The target is an Immunity 53 family protein from Fibrella, or possibly one domain of it, and the binder is a nanobody. The site in question is a largely helical surface, with acidic and hydrophobic side chains, bordered by strands and loops.

Target sequence: MNELQSTLQWISDWFKVNCDGDWEHENQIMIQTISNPGWLLTVDLSDTTLENIEREETFDNSETDWYFYTISEKKFTGSGDLSKLPSLLYAFQENALLSQE

Starting nanobody: EVQLVESGGGLVQPGGSLRLSCAASGRDFSTYSMGWFRQAPGKGRELVASIFASTGGIYYPDSVEGRFTISRDNAKRMVYLQMNSLRAEDTAVYYCAAVSTLSTSLNSRYWGQGTQVTVSS

Backbone model:
Amino acid sequence: MNELQSTLQWISDWFKVNCDGDWEHENQIMIQTISNPGWLLTVDLSDTTLENIEREETFDNSETDWYFYTISEKKFTGSGDLSKLPSLLYAFQENALLSQE
Amino acid sequence: EVQLVESGGGLVQPGGSLRLSCAASGRDFSTYSMGWFRQAPGKGRELVASIFASTGGIYYPDSVEGRFTISRDNAKRMVYLQMNSLRAEDTAVYYCAAVSTLSTSLNSRYWGQGTQVTVSS
């Protein structure tokens, strides 16, 4: 399984573990395009083990090589150029794994 | 799977410096994101530095930014934490941690045994 496949499987399993019949109706993972152009990834973290993380990272090399994310107020919010969707997914997973006890 | 061993802790005066090392064994070291955590008596572990495998991004909380530097040497399977301008509040057990995006396990985080840093006059 390649790295992206592993990350997508991890994210799916993470979401499933948080499902309790109610949580998944109010908490989403969203991926959408933005007008830069680029990608936006959001992950709702309320009532998960990740809800108290506070972090941010900015990388800005050029108009076609950039990303930015924040984790605050129980939400991961990341954006990047059109090549950065895998990077945003990896950033969410890595922050989750490094922030666990 | 990776095993981690920290070294370089000790007693140092305020304003001094220490360099911590974390030796990793196991396969695919370059694919692991690495972090340093510290734990003072009676407190939880707090992240003080991380370096992500995917982006190479480096993070420090405000309490140590400008004083601590994380680095890695993938050929030697080493992670380092250079700690400068040490203060009494930096006294803690320091732990190296590794995580991998190649594992599907929800708890794919490995810890070392820790090394004591004591900053005292």
């Amino acid at each position: 399984m390649n790295e992206l496949q592993s990350t997508l499987q991890w994210i799916s399993d993470w979401f499933k573990v948080n499902c309790d019949g109610d949580w998944e109706h109010e908490n989403q993972i969203m991926i959408q395009t933005i007008s830069n152009p680029g990608w936006l990834l959001t992950v709702d973290l309320s009532d998960t083990t990740l809800e108290n993380i506070e972090r941010e990272e900015t990388f800005d090399n050029s108009e076609t090589d950039w990303y930015f994310y924040t984790i605050s107020e129980k939400k991961f919010t990341g954006s990047g150029d059109l090549s950065k969707l895998p990077s945003l997914l990896y950033a969410f997973q890595e922050n989750a794994l490094l922030s666990q006890e | 799977e990776v095993q981690l061993v920290e070294s370089g802790g000790g007693l140092v005066q305020p304003g001094g410096s220490l360099r911590l090392s974390c030796a990793a064994s196991g396969r695919d070291f370059s694919t692991y994101s690495m972090g340093w955590f510290r734990q003072a008596p009676g407190k939880g572990r707090e992240l003080v530095a991380s370096i992500f495998a995917s982006t190479g991004g480096i993070y420090y909380p405000d309490s140590v930014e400008g004083r601590f530097t994380i680095s890695r040497d993938n050929a030697k399977r080493m992670v380092y934490l250079q700690m400068n301008s040490l203060r009494a509040e930096d006294t803690a057990v320091y732990y190296c941690a590794a995580v991998s995006t190649l594992s599907t396990s929800l708890n794919s985080r490995y810890w070392g045994q820790g090394t004591q840093v004591t900053v005292s006059s």

Residues are numbered sequentially along each chain, not by an antibody scheme. Every structure and every change in binding here is computed, not measured in the lab.

Each candidate carries edits to the template, the best nanobody so far. At first this is the starting design, which has no reliably modelled position on the target.

Would the Phe52→His + Thr55→Tyr + Arg109→Asn candidate bind the target less well than the template?

Prediction: Yes, less well. Two edits bring new rings to CDR2, and the third removes a positive charge from CDR3. Neither design docks convincingly, so no contact explains the drop.

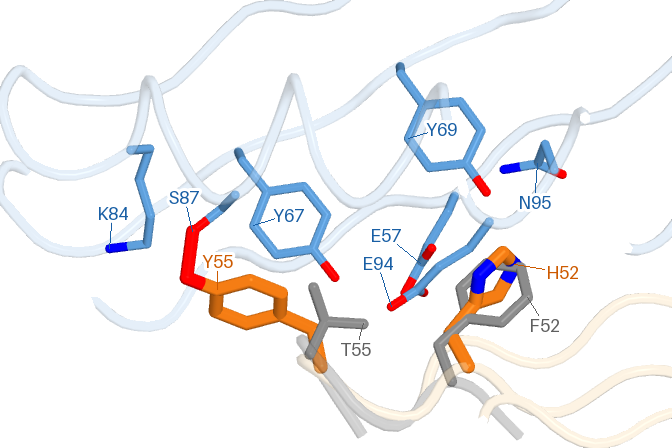
Phe52→His and Thr55→Tyr near target Glu57, Tyr67 and Glu94, with old side chains gray, new ones orange and target residues blue. Only one of the repeated predictions is pictured each time, with dashes for its possible hydrogen bonds; the text goes by what most predictions agree on, which may be fewer bonds.

With Phe52→His + Ile58→Glu + Arg109→Thr, does the binder become less sticky toward the target?

Prediction: Yes, less sticky. CDR2 trades two hydrophobic side chains for polar ones, and CDR3 loses its arginine. The extra negative charge might suit an acidic target poorly, but the pose is too uncertain to tell.

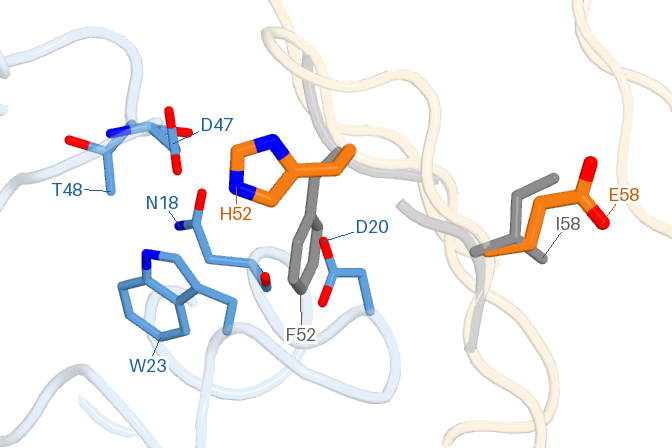
Phe52→His and Ile58→Glu near target Asp20, Trp23 and Asp47, with the old binder laid onto the new pose.

What is the binding outcome of Ser100→Leu?

Prediction: A reduction. A small polar residue in CDR3 becomes larger and hydrophobic, with no trustworthy interface to show why that hurts.

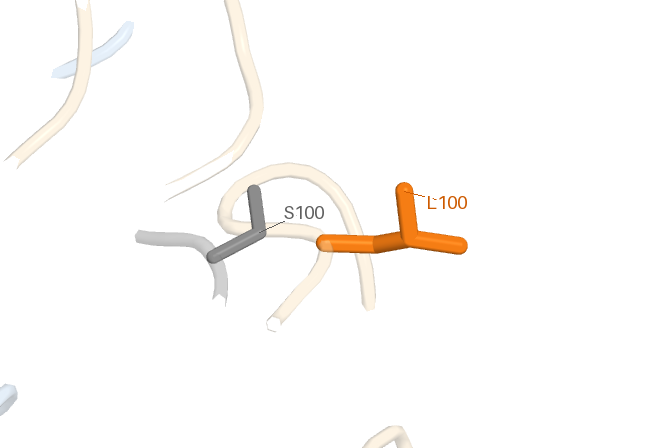
Ser100→Leu, with no target residue close enough to draw.

Would Ser54→Tyr weaken binding relative to the template?

Prediction: Yes, it would bind less well. The ring adds considerable bulk to CDR2, but the nanobody's placement remains unsettled and the cause is unclear.

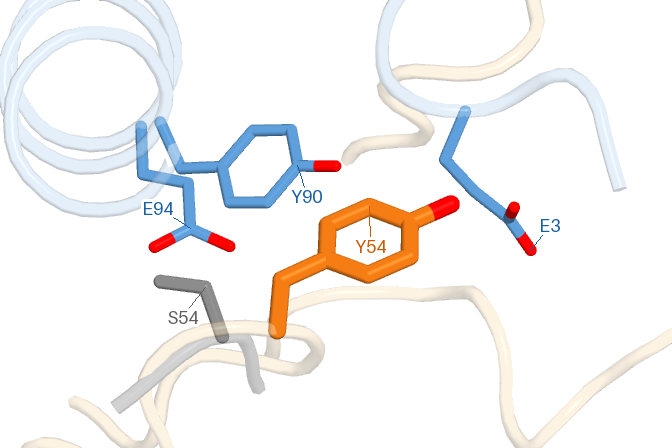
Ser54→Tyr near target Glu3, Tyr90 and Glu94.

Does Ser54→Gln + Ser108→Pro make the binder less sticky?

Prediction: Yes, less sticky. Glutamine lengthens a polar side chain in CDR2, while proline restricts the CDR3 backbone. Either could be responsible, and there are no dependable contacts to consult.

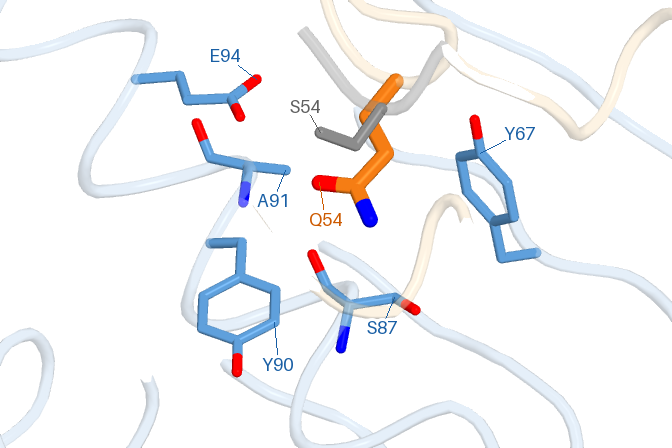
Ser54→Gln near target Ser87, Tyr90 and Glu94, with the old binder laid onto the new pose.

What does Thr104→Leu do to binding?

Prediction: It reduces it. This CDR3 position gives up a hydroxyl for more hydrocarbon, and the model still finds no convincing fit.

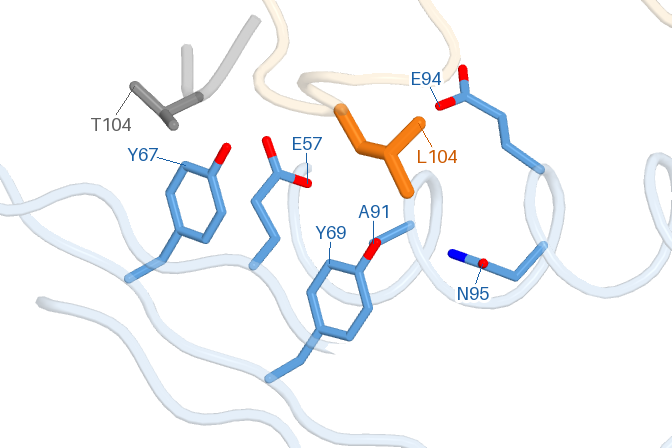
Thr104→Leu near target Tyr69, Ala91 and Glu94, with the old binder laid onto the new pose.

Would the Gly35→Tyr + Ser108→Arg candidate bind less well than the template?

Prediction: Yes, less well. Large side chains replace a glycine in CDR1 and a serine in CDR3. With the docking still uncertain, the loss cannot be traced to either, and the starting design remains the template.

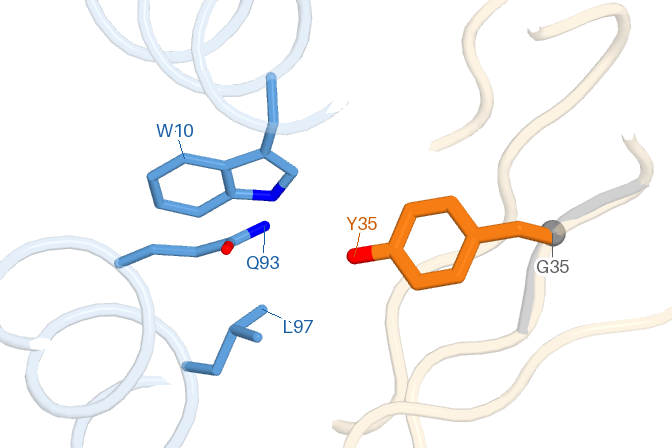
Gly35→Tyr near target Trp10, Gln93 and Leu97, with the old binder laid onto the new pose.

With Phe52→Leu, does the binder become less sticky toward the target?

Prediction: No, it becomes much stickier. The nanobody now takes up a well-defined pose, with Leu52 of CDR2 resting against Ala91 and Glu94 on a target helix. Leucine keeps the hydrophobic character of phenylalanine in a smaller, branched shape, which plausibly lets the loop settle against that helix.

In this pose, the binder's Ser33 and Ser54 both hydrogen-bond to target Glu94, while CDR3 reaches target Glu3 and Leu97. This candidate becomes the template.

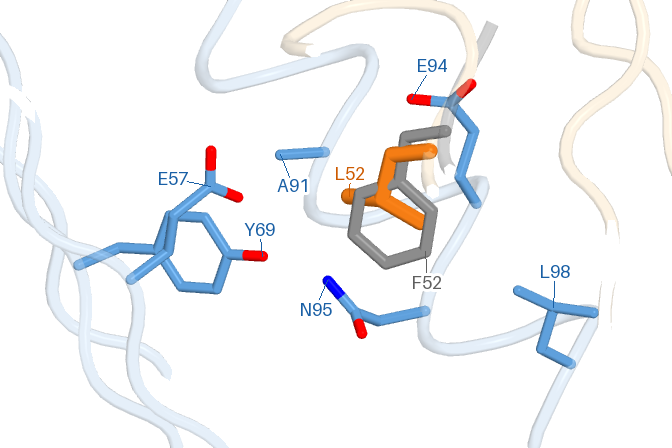
Phe52→Leu among target Ala91, Glu94, Asn95 and Leu98.

What is the binding outcome of Ser54→Arg + Gly57→Phe?

Prediction: A large reduction. In the template, CDR2's Ser54 lies against target Tyr90 and hydrogen-bonds to Glu94. Arginine reaches farther, forming salt bridges with target Glu3 and Glu94 and hydrogen bonds to Thr7 and Gln93. The binder's Gly57 only grazes target Glu57, whereas phenylalanine presses against that residue and the target's Phe59, Tyr67 and Tyr69.

Elsewhere, however, the binder's Thr55 loses its hydrogen bond to target Glu57, and its Thr101 loses both packing and a hydrogen bond with target Glu3. The bulky newcomers may displace neighbors that already fit, though their separate effects are unknown.

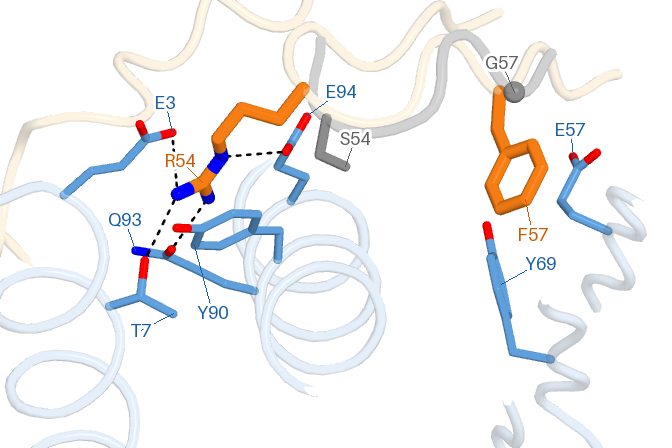
Ser54→Arg and Gly57→Phe with target Glu3, Glu57, Tyr69, Tyr90 and Glu94.

Would Ser33→Pro + Leu52→Pro + Arg109→Ser bind less well than the template?

Prediction: Yes, far less well. The well-defined pose disappears. All three original residues touch the target: Ser33 in CDR1 hydrogen-bonds to Glu94, Leu52 leans on Ala91 and Glu94, and Arg109 in CDR3 bonds to the Leu97 backbone and pairs with Glu101. Proline lacks serine's hydroxyl and can distort loops, and serine has neither arginine's reach nor its charge. Any of these changes could contribute.

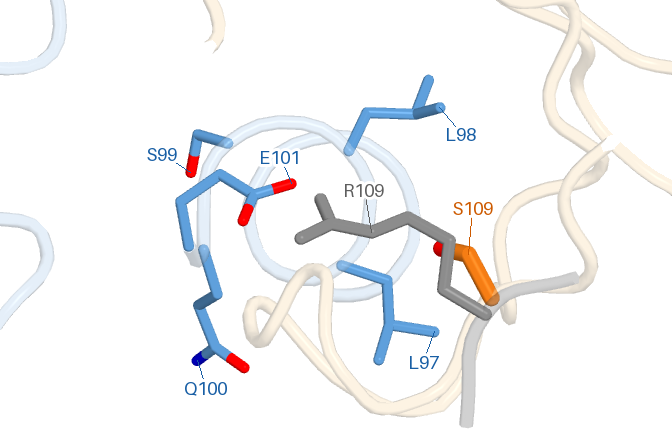
Arg109→Ser near target Leu97, Gln100 and Glu101, with the candidate laid onto the template's pose.

Does Leu102→Arg + Arg109→Lys leave the binder less sticky?

Prediction: No, it becomes stickier. Both edits lie in CDR3. Leu102 already sits against target Glu3, and arginine keeps that contact while adding a salt bridge, a natural match for an acidic neighbor. Lys109 gives up the old salt bridge to target Glu101 but keeps the hydrogen bond to the Leu97 backbone, adds one to the Gln100 backbone and lies along Leu98.

The binder's Tyr59 also gains a hydrogen bond to target Arg55, while binder positions 101 and 102 lose backbone hydrogen bonds to target Ser6. The credit belongs to the pair, and both edits enter the template.

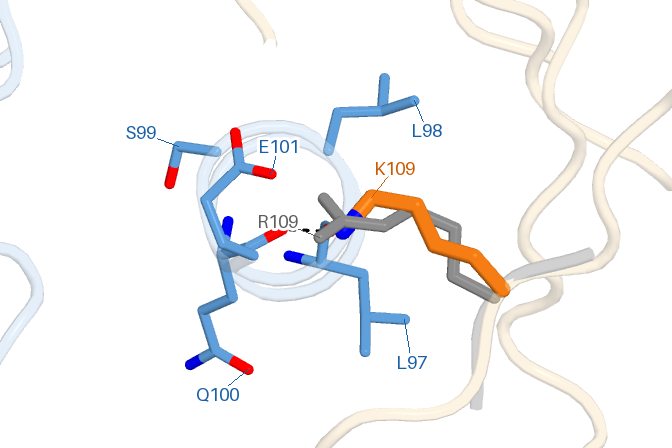
Arg109→Lys beside target Leu97, Leu98, Gln100 and Glu101.

What happens to binding with Leu106→Met?

Prediction: It weakens. Leu106 in CDR3 nestles against target Trp10, Asp13, Trp14 and Val17, a mostly hydrophobic helical patch. Methionine keeps the other contacts but no longer touches Val17, and the binder's Ser105 loses its backbone hydrogen bond to target Trp10. Branched leucine probably fills this patch better than the slender, flexible methionine.

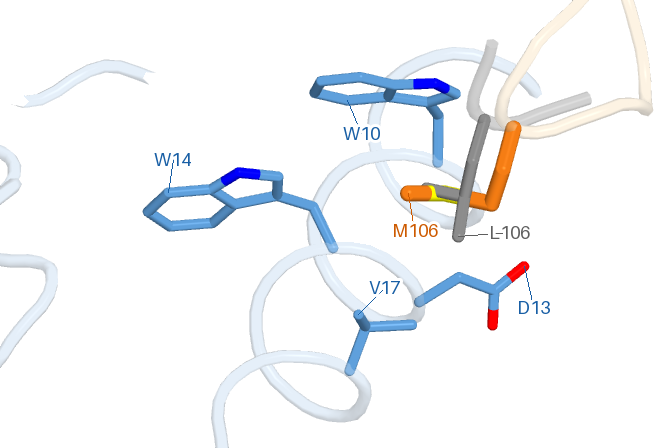
Leu106→Met against target Trp10, Asp13, Trp14 and Val17.

Would the Ser33→Thr + Ala53→Tyr + Thr101→Ile candidate bind less well than the template?

Prediction: No, it would bind better. In CDR1, Thr33 preserves serine's hydrogen bond to target Glu94 and, with its extra methyl group, also touches Leu98. In CDR2, Tyr53 retains alanine's backbone hydrogen bond to target Glu94 and extends to Glu3, adding packing and a hydrogen bond. In CDR3, Ile101 gives up threonine's hydrogen bond to target Glu3, but still lies against Glu3, Tyr90, Gln93 and Glu94 and regains a backbone hydrogen bond to Ser6.

The binder's Lys109 picks up a bond to the target's Leu98 backbone. Meanwhile, its Tyr59 loses the bond to target Arg55, and its Thr104 leaves target Ser6 and Gln9. Closer packing around preserved hydrogen bonds may explain the gain, though no edit is isolated. All three join the template.

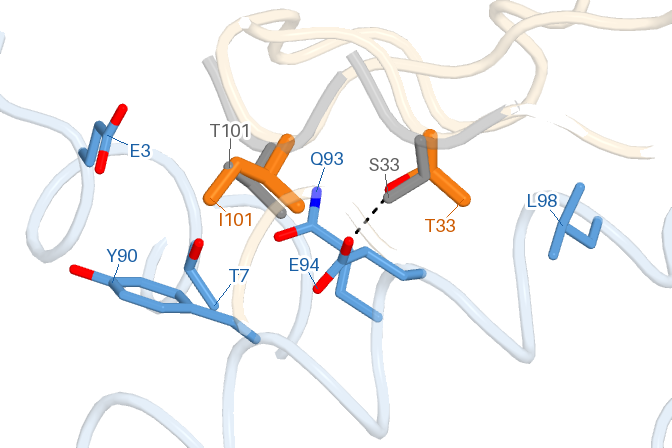
Thr101→Ile and Ser33→Thr with target Glu3, Tyr90, Gln93, Glu94 and Leu98.

With Ile101→Arg, does the binder become less sticky toward the target?

Prediction: No, about equally sticky. Arginine touches the same target residues as isoleucine and adds salt bridges to Glu3 and Glu94. It also trades the backbone hydrogen bond to target Ser6 for a bond to Thr7. Farther away, the binder's Leu47 meets target Arg55 and its Tyr59 meets target Glu54.

However, the binder's Tyr53 loses its hold on target Glu3, and its Arg102 no longer packs there. The new arginine seems to compete for a glutamate that is already well served, so gains and losses may cancel. The template keeps Ile101.

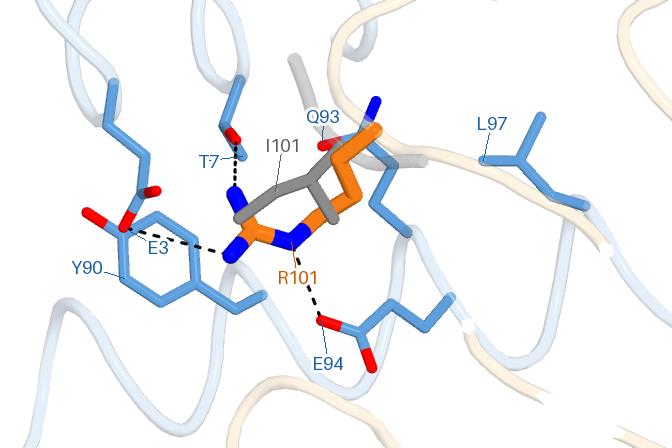
Ile101→Arg with target Glu3, Thr7, Tyr90, Gln93 and Glu94.

What is the binding outcome of Ser54→Tyr on this template?

Prediction: A reduction. Tyrosine keeps the contact with target Tyr90 and the backbone hydrogen bond to Glu94, and it reaches Ser87. But serine's side-chain bond to target Glu94 is gone, and the binder's Leu52 comes away from target Ala91. A small hydroxyl-bearing residue appears to suit this spot, consistent with the poorer predictions for every candidate that enlarges it.

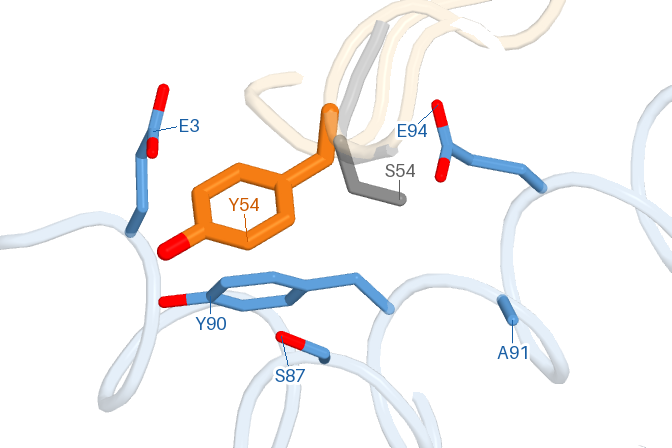
Ser54→Tyr near target Ser87, Tyr90, Ala91 and Glu94.

Would Leu52→Phe bind the target less well than the template?

Prediction: Yes, less well. The restored ring still touches target Glu94, but it lies toward Asn95 and Leu98 and gives up leucine's contact with Ala91. The nanobody stays docked this time, yet the result agrees with the earlier swap in the opposite direction: leucine seems the better shape for this stretch of helix.

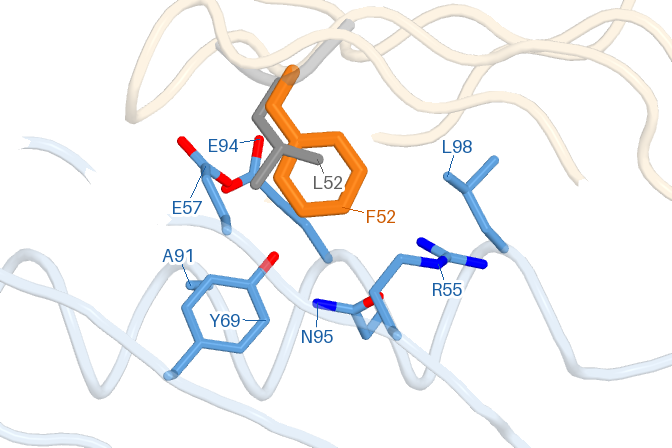
Leu52→Phe among target Ala91, Glu94, Asn95 and Leu98.

The best design overall is the template carrying Ser33→Thr + Phe52→Leu + Ala53→Tyr + Thr101→Ile + Leu102→Arg + Arg109→Lys. It has a confidently modelled interface and is predicted to bind far better than the start.

Final nanobody: EVQLVESGGGLVQPGGSLRLSCAASGRDFSTYTMGWFRQAPGKGRELVASILYSTGGIYYPDSVEGRFTISRDNAKRMVYLQMNSLRAEDTAVYYCAAVSIRSTSLNSKYWGQGTQVTVSS

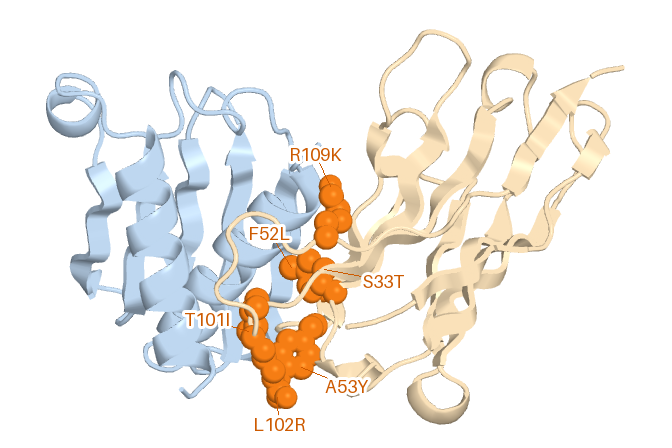
The whole final complex, with the target pale blue, the binder pale orange and side chains that differ from the start as orange spheres.

What does this target want from a binder?

The predictions favor a close fit around target Glu94, with small hydroxyl-bearing side chains at binder positions 33 and 54 and a leucine at 52 that also touches target Ala91. Target Glu3 is served by the binder's Tyr53 and positively charged Arg102, both introduced alongside other edits. Beside them, position 101 packs against target Tyr90 and Gln93, and isoleucine and arginine do about equally well there.

Hydrophobic contacts supply much of the rest. The binder's branched Leu106 covers target Trp10, Trp14 and Val17, while its Val99 and framework Phe37 meet target Leu98. At the edges, binder Lys109 hydrogen-bonds to the target backbone at Leu98 and Gln100, and binder Thr55 to target Glu57.

The predictions argue against phenylalanine at binder position 52, bulk at 54 and methionine at 106. The candidates with paired bulky edits at 54 and 57, or prolines at 33 and 52 with serine at 109, fare especially poorly. Even on this acidic surface, extra salt bridges bring no predicted gain when they come at the cost of neighboring contacts.